# Fitting a nanobody to a TrmB domain protein

How do you cover a surface where arginines stand right beside exposed phenylalanines? Charged groups need water or a polar partner, while aromatic rings suit nonpolar company, and a binder has to accommodate both within a small area. That is the problem at this site on an archaeal transcription regulator, a TrmB N-terminal domain-containing protein.

Here is the target: MDSKIENDLISEIHLNPIQTKVYLLVTCYGKMTPQTISEKLKISLDDAHTAAKDLMNLGAFIDISETEFEAMHPRFTVVNMYRRMCERENIEFKRNKIVDSIGVILEKPYDDARTK

And here is our starting nanobody: DVQLVESGGGLVQAGGSLRLSCAASGFTLDDYTMYWGRQAPGKGREWVSGIQDLDDDIAYASSVKGRFTISRDNAKNTLYLQMNNLKPEDTALYYCARLGDDPTKYKDIHYWGQGTQVTVSS

Folding the sequences together gives this model.
């Protein structure tokens, strides 16, 4: 499951591997600081911070404070990122069922992490 | 000038209803993905609901699903949040936001209104 979703994010949306892992971590586990991302993924603080900012620019994350990032709903964020990829690479933006299915699959873990 | 102005907040008893409005100017609301967020006292910001520009897909945070309804009226260039069966936990400053569609303009992702206060008493 996670491996297929990672592969689809890379192949269909053209996220790099670090962006993919950061996107999935925050989407599935809730808002985080770059420090927490760095610790959980075993990547440098700089790489964690850069990926979080990239995901903001791709329309997946919002900054909820100066030090914390949150993912928006995955049915939105996968489409936002796909649209930005299409614009960047001069691909006609239209429905991509693989992209849509990622958002559907991620909805439950997203909600579970934020229901308390 | 892009501007978002929220209204419709107020004091309401638990179980009650309110409808929030977000009047947009300087852009056509239907061309952008829009959302509502909220911030309770002493807590971080929370995404509440969104409506996509593509096919008007709608999503809700699990805490409000079944109680809140997002909609828009393109003739009035206004976004709405119908809030039913309100709980004290819904007390917050509610704001609307526009997601940008220009990958070269970082600031468009975070354009917000100033918010409207909703207070739910028990």
């Amino acid at each position: 499951m996670d491996s297929k979703i990672e592969n689809d994010l890379i192949s269909e949306i053209h996220l790099n591997p670090i962006q993919t892992k950061v996107y999935l971590l925050v989407t599935c586990y809730g808002k985080m600081t770059p420090q927490t991302i760095s610790e959980k993924l075993k990547i440098s603080l700089d790489d964690a911070h850069t990926a979080a900012k990239d995901l903001m620019n791709l329309g997946a994350f919002i900054d909820i404070s100066e030090t914390e990032f949150e993912a928006m709903h995955p049915r939105f964020t996968v489409v936002n990122m796909y649209r930005r990829m299409c614009e960047r690479e001069n691909i006609e933006f239209k429905r991509n069922k693989i992209v849509d299915s990622i958002g559907v699959i991620l909805e439950k873990p997203y909600d579970d992490a934020r229901t308390k | 000038d892009v501007q978002l102005v929220e209204s419709g907040g107020g004091l309401v008893q638990a179980g009650g209803s309110l409808r929030l409005s977000c009047a947009a100017s300087g852009f056509t609301l239907d061309d952008y993905t829009m959302y509502w967020g909220r911030q309770a006292p002493g807590k971080g910001r929370e995404w509440v609901s969104g409506i996509q520009d593509l096919d008007d897909d709608i999503a809700y945070a699990s805490s409000v699903k079944g109680r809140f309804t997002i909609s828009r009226d393109n003739a009035k260039n206004t976004l709405y949040l119908q809030m039913n069966n309100l709980k004290p936990e819904d007390t917050a400053l509610y704001y609307c936001a526009r997601l940008g569609d220009d990958p070269t303009k970082y600031k468009d992702i975070h354009y917000w209104g100033q918010g409207t206060q909703v207070t739910v008493s028990s």

Every structure is modeled, and every verdict on binding is a prediction from that model, not a measurement. Numbering runs sequentially along each chain, without an antibody scheme. Each candidate changes the nanobody and is compared with the incumbent, the best design so far.

## Glycine 50 to tyrosine, glycine 100 to asparagine

This candidate ranks far worse. In the starting binder, Gly50 in CDR2 grazes target Phe76, and Gly100 in CDR3 hydrogen-bonds through its backbone to target Arg84. The variant has no reliable pose, so crowding is only a guess.

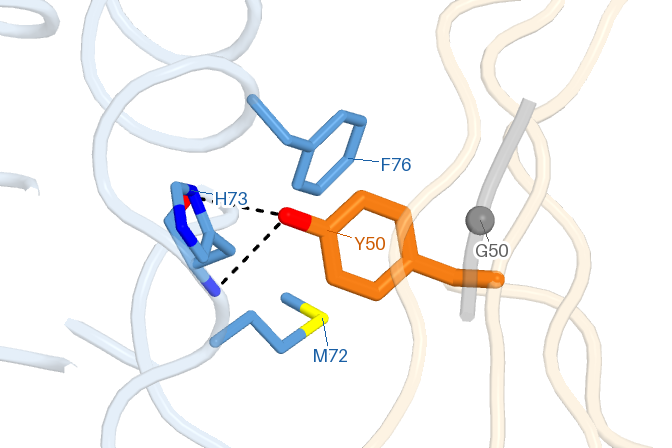
Glycine 50 to tyrosine, old residue gray and new orange, with target Met72, His73 and Phe76 in blue. The close-ups each come from a single predicted structure, whose polar contacts are dashed; some don't hold up in repeat predictions, and the text doesn't count them.

## Glycine 50 to tyrosine, proline 103 to tryptophan

Again the result is far worse. Binder Pro103 initially just brushes target Glu87, and the new contacts cannot be placed with confidence. Suspicion falls on the shared Tyr50, though it never appears alone.

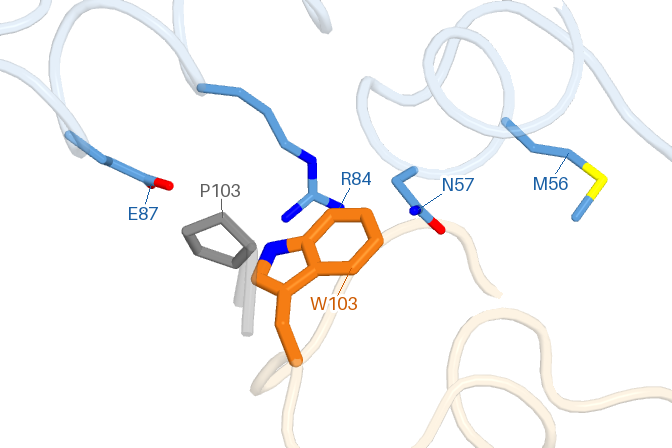
Proline 103 to tryptophan, overlaid on the earlier pose, with target Asn57, Arg84 and Glu87.

## Threonine 33 to aspartate, aspartate 101 to leucine

This pair ranks far better and becomes the incumbent. In CDR1, Asp33 keeps threonine's contact with target Phe76 and adds salt bridges to Arg83 and Arg84. Binder Leu101 lies against that same Arg83, which the old aspartate hardly reached. Arginine offers both a charged tip and a hydrocarbon stem, so either change could help.

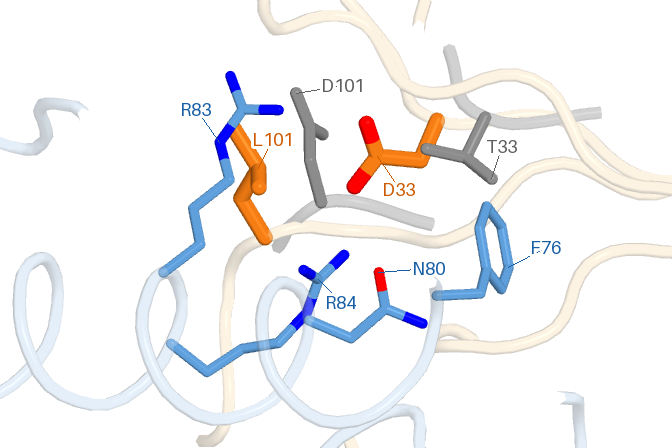
Threonine 33 to aspartate and aspartate 101 to leucine, with target Phe76, Arg83 and Arg84.

## Leucine 54 to valine, aspartate 55 to leucine

The candidate ranks better, and we keep both CDR2 changes. Val54 holds on to target Phe93 but lets go of Arg95. Binder Leu55 rests against both, replacing a salt bridge to Arg95. Nonpolar coverage may be worth more here than the ion pair.

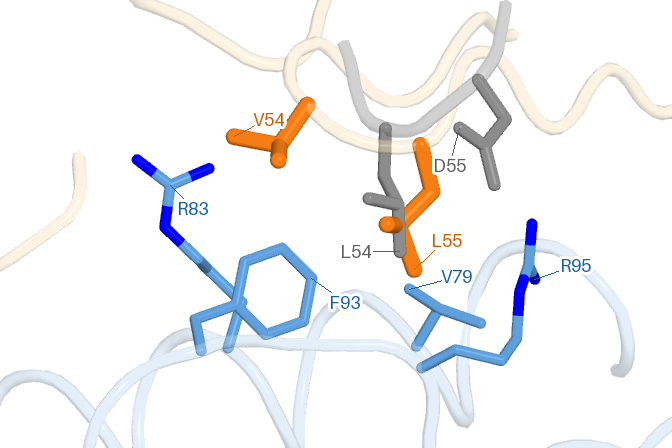
Leucine 54 to valine and aspartate 55 to leucine, with target Phe93 and Arg95.

## Isoleucine 51 to valine, glutamine 52 to tyrosine

Together these rank far worse. Binder position 51 remains marginal to the interface. Gln52 touched target Val79 and Phe93; tyrosine keeps Val79 but leaves Phe93 for Arg75 and Phe76. It even gains a hydrogen bond, so the contacts do not readily explain the drop.

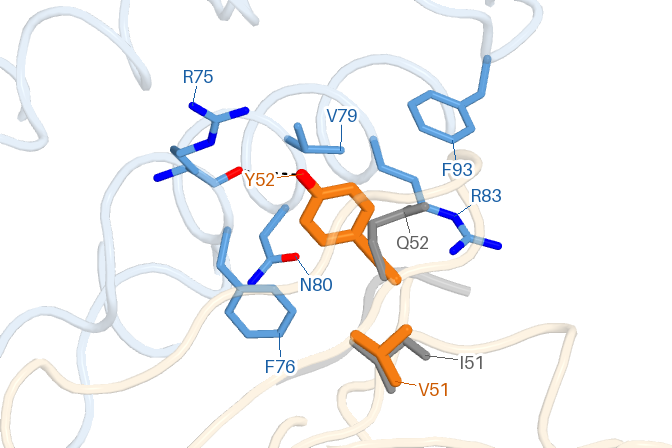
Glutamine 52 to tyrosine and isoleucine 51 to valine, with target Arg75, Phe76, Val79 and Phe93.

## Leucine 99 to isoleucine, histidine 110 to arginine

Here the ranking is far worse. In CDR3, Ile99 meets target Met72 and Phe76 but loses leucine's backbone hydrogen bond to Arg84. Binder Arg110 forfeits histidine's hydrogen bonds to the target backbone at Met56 and Phe61, perhaps because they need the compact ring's geometry.

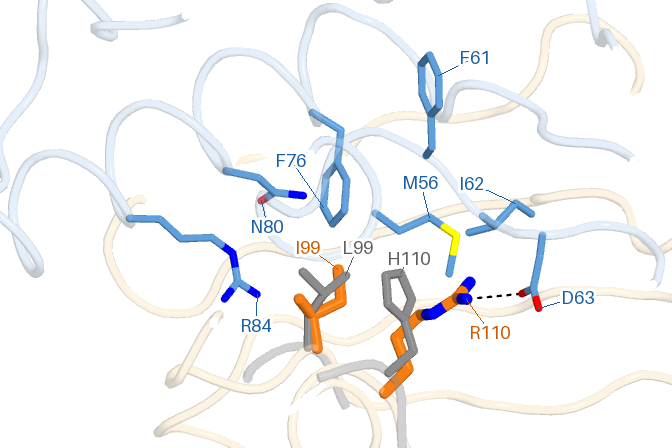
Leucine 99 to isoleucine and histidine 110 to arginine, with target Met56, Phe61, Phe76 and Arg84.

## Tyrosine 35 to isoleucine, proline 103 to leucine

This one also comes out far worse. Ile35 still touches target Met72 and Phe76, while Leu103 gives up proline's contact with target Asn57. Losing a broad aromatic face or a loop-stiffening ring could be responsible.

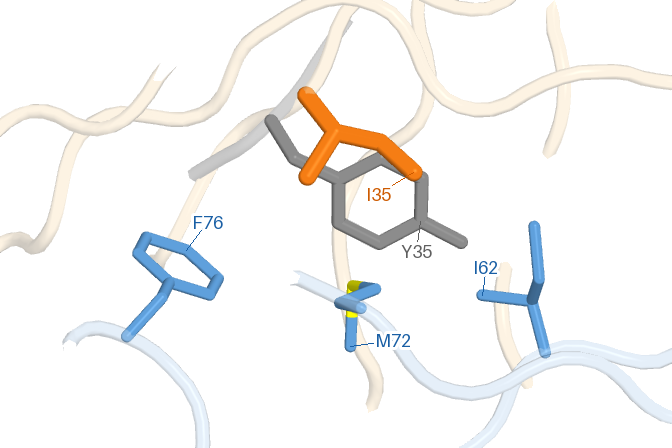
Tyrosine 35 to isoleucine, with target Ile62, Met72 and Phe76.

## Aspartate 33 to arginine, leucine 55 to isoleucine

We get a far worse candidate. Arg33 gains a hydrogen bond to target Asn80, but trades a salt bridge for probable repulsion from Arg83 and Arg84. Meanwhile, binder Ile55 keeps target Arg95 and loses Phe93.

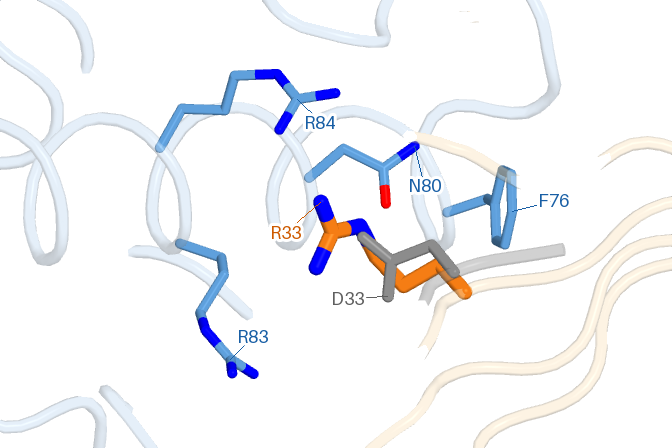
Aspartate 33 to arginine, with target Asn80, Arg83 and Arg84.

## Glutamine 52 to aspartate, leucine 55 to aspartate

The two aspartates rank far worse. Asp52 contacts target Phe76 in place of Val79 and Phe93, and Asp55 restores the salt bridge to target Arg95. Neither reaches Phe93, a plausible source of the penalty.

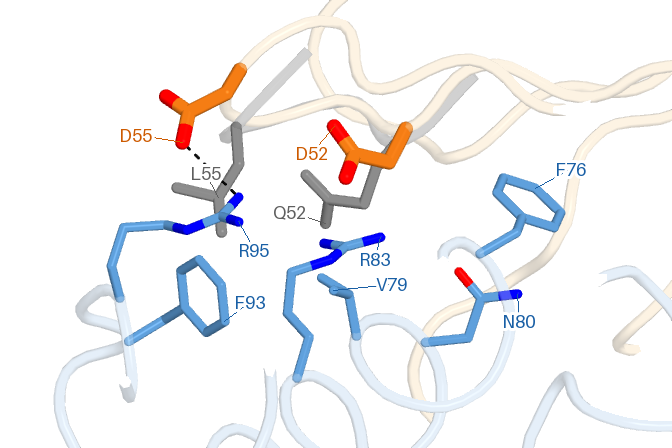
Glutamine 52 to aspartate and leucine 55 to aspartate, with target Phe76, Phe93 and Arg95.

## Glutamine 52 to serine, isoleucine 109 to glycine

Shrinking both residues ranks far worse. Ser52 falls short of target Val79 and Phe93, and Gly109 has no side chain to lay against target Asn57. Both changes probably leave surface uncovered.

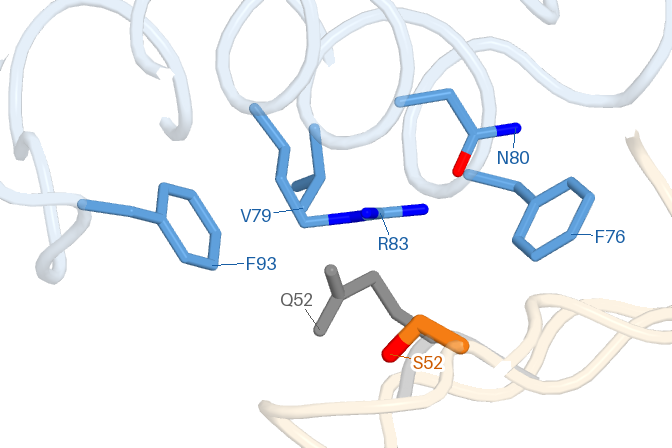
Glutamine 52 to serine, with target Phe76, Val79 and Phe93.

## Tyrosine 35 to threonine, histidine 110 to tyrosine

The outcome is far worse. The incumbent's Tyr35 covers target Met72 and Phe76, and its His110 hydrogen-bonds to the target backbone. Without a trustworthy pose for the variant, we cannot tell which interactions survive.

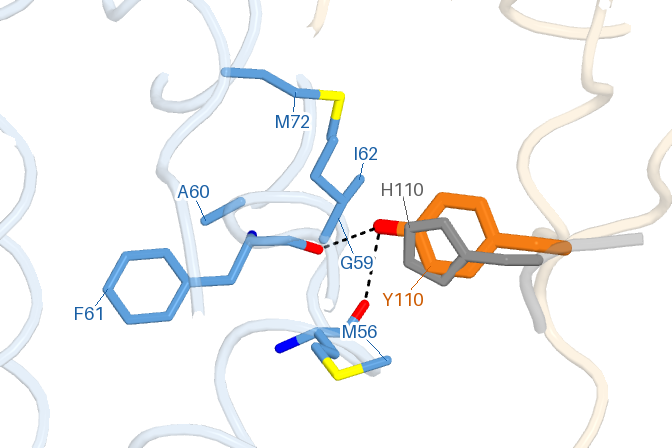
Histidine 110 to tyrosine, with target Met56, Phe61 and Ile62.

## Methionine 34 to glutamine, proline 103 to asparagine

This candidate ranks worse. Binder position 34 only skims target Phe76 either way, and Asn103 loses proline's contact with target Asn57. Binder Asp33 and Leu99 also lose their bonds to target Arg84, suggesting that the loops shift.

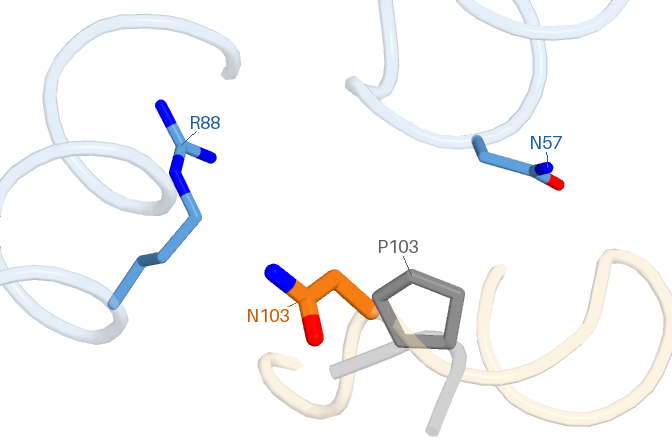
Proline 103 to asparagine, with target Asn57 and Arg88.

## Methionine 34 to leucine, aspartate 57 to isoleucine

These changes rank better, giving us a new incumbent. Leu34 still hardly meets the target. Binder Asp57 paired with target Arg95 but sat near the negative Asp100; isoleucine instead leans on target Val79. Binder Leu55 adds contact with target Lys94 and a backbone hydrogen bond to Arg95. Relieved repulsion and added packing may outweigh the lost salt bridges, including one from binder Asp53 to target Arg83.

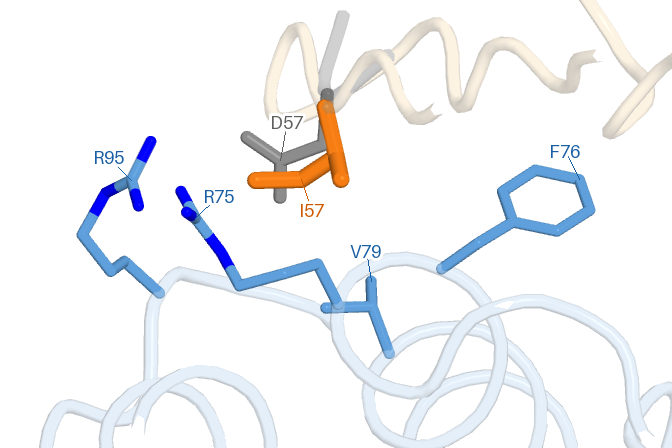
Aspartate 57 to isoleucine, with target Val79 and Arg95.

## Alanine 59 to leucine, leucine 101 to histidine

Against the new incumbent, this ranks far worse. Leu59 extends alanine's contact with target His73 to Arg75 and Phe76, and His101 adds a hydrogen bond to target Arg83. Yet binder Leu55 loses its recent gains, so the extra bulk may displace CDR2.

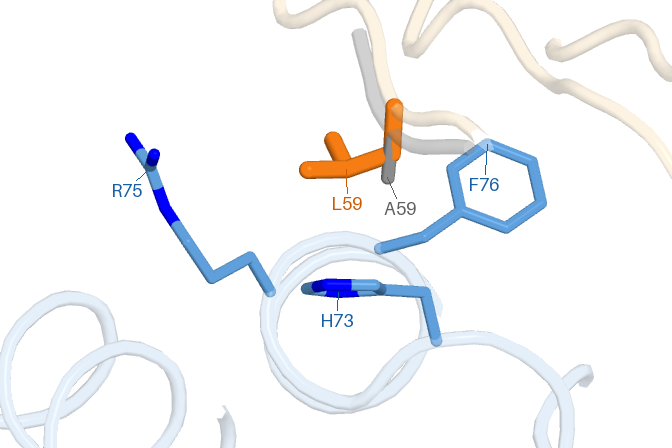
Alanine 59 to leucine, with target His73, Arg75 and Phe76.

## Aspartate 33 to threonine, leucine 55 to aspartate

Restoring these starting residues ranks worse. Thr33 touches target Phe76 but cannot form salt bridges with Arg83 and Arg84. Binder Asp55 pairs with target Arg95 while abandoning Phe93 and Lys94. Either loss could matter.

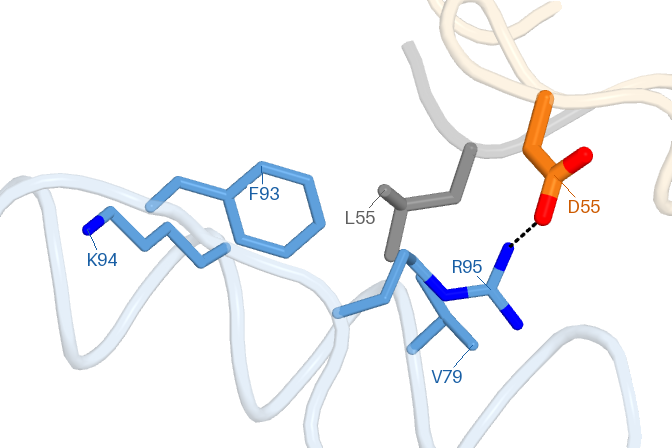
Leucine 55 to aspartate, with target Phe93, Lys94 and Arg95.

## Leucine 55 to aspartate, glycine 100 to alanine

This combination ranks worse too. Ala100 preserves glycine's backbone hydrogen bond to target Arg84, whereas Asp55 again exchanges packing on target Phe93 and Lys94 for a salt bridge. That exchange looks the likelier cause.

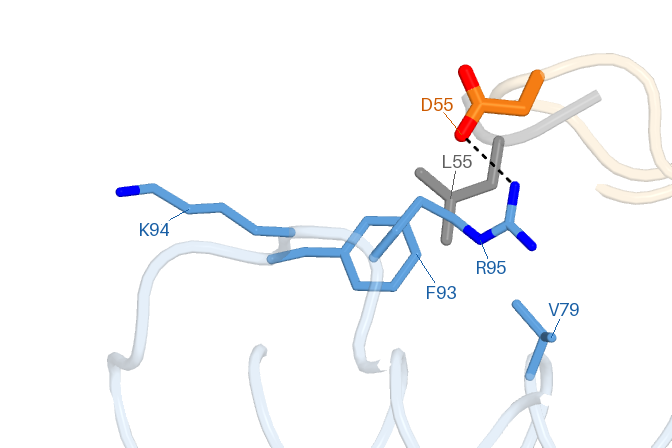
Leucine 55 to aspartate, beside target Val79, Phe93 and Arg95.

## Leucine 34 to methionine, leucine 55 to aspartate

Once more, the candidate ranks worse. Met34, like leucine, scarcely reaches target Phe76, and Asp55 is left with only its salt bridge to target Arg95. The repeated pattern points toward binder position 55, without isolating it.

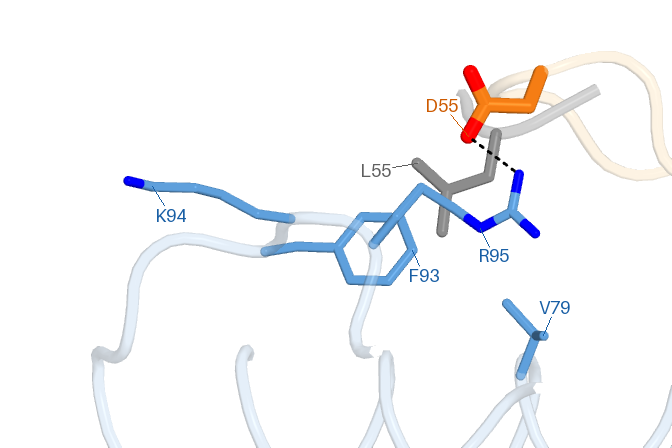
Leucine 55 to aspartate, among target Val79, Phe93, Lys94 and Arg95.

## Leucine 55 to glutamate, isoleucine 109 to glutamine

This pair ranks far worse. Glu55 lies along target Arg95 without forming a salt bridge, and loses Phe93 and Lys94. Binder Gln109 does not maintain isoleucine's contact with target Asn57. Both polar groups seem to sacrifice packing without finding a partner.

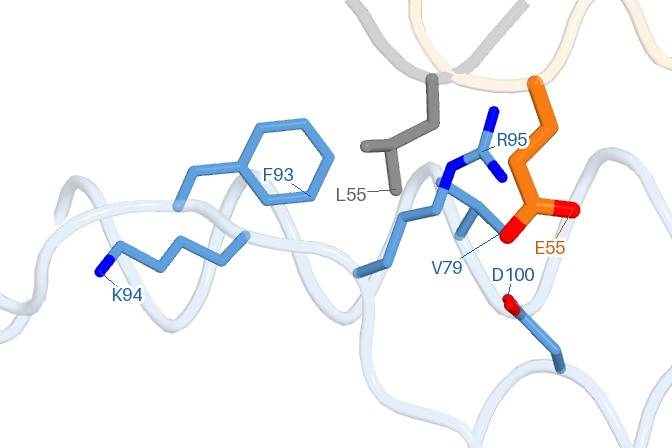
Leucine 55 to glutamate, with target Phe93, Lys94, Arg95 and Asp100.

## The changes carried forward

Our best design is the incumbent formed by methionine 34 to leucine and aspartate 57 to isoleucine. It also carries Asp33, Val54, Leu55 and Leu101, ranks far better than the start, and has a confidently predicted interface.

Its sequence is: DVQLVESGGGLVQAGGSLRLSCAASGFTLDDYDLYWGRQAPGKGREWVSGIQDVLDIIAYASSVKGRFTISRDNAKNTLYLQMNNLKPEDTALYYCARLGLDPTKYKDIHYWGQGTQVTVSS

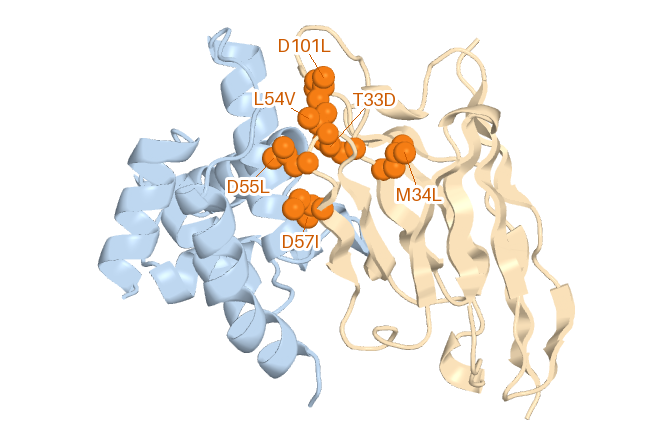
The final complex, target pale blue and binder pale orange, with side chains that differ from the start as orange spheres.

So what does this target want? The predictions favor an acid at binder position 33, facing target Arg83 and Arg84, with leucine at binder position 101 alongside. Around target Val79, Phe93 and Arg95, they favor aliphatic side chains: binder Val54, Leu55 and Ile57. Since changes always come in pairs, individual preferences remain inferences.

Retained residues carry the rest. Binder Tyr35 and Trp47 provide aromatic cover for target Met72 and Phe76, binder Gln52 reaches target Phe93, and binder Pro103 and Ile109 meet target Asn57. Hydrogen bonds come from the binder's His110 and its backbone at positions 99 and 100. In the framework, Arg45 pairs with target Asp63, and Lys65 with target Glu107 and Asp111.

On the binder, the predictions discourage positive charge at 33, acids at 55, added bulk at 50 or 59, and the replacements tried at 35, 52, 103, 109 and 110. A nearby arginine does not automatically call for an acid: where it borders a nonpolar patch, as target Arg95 does, the models favor covering both.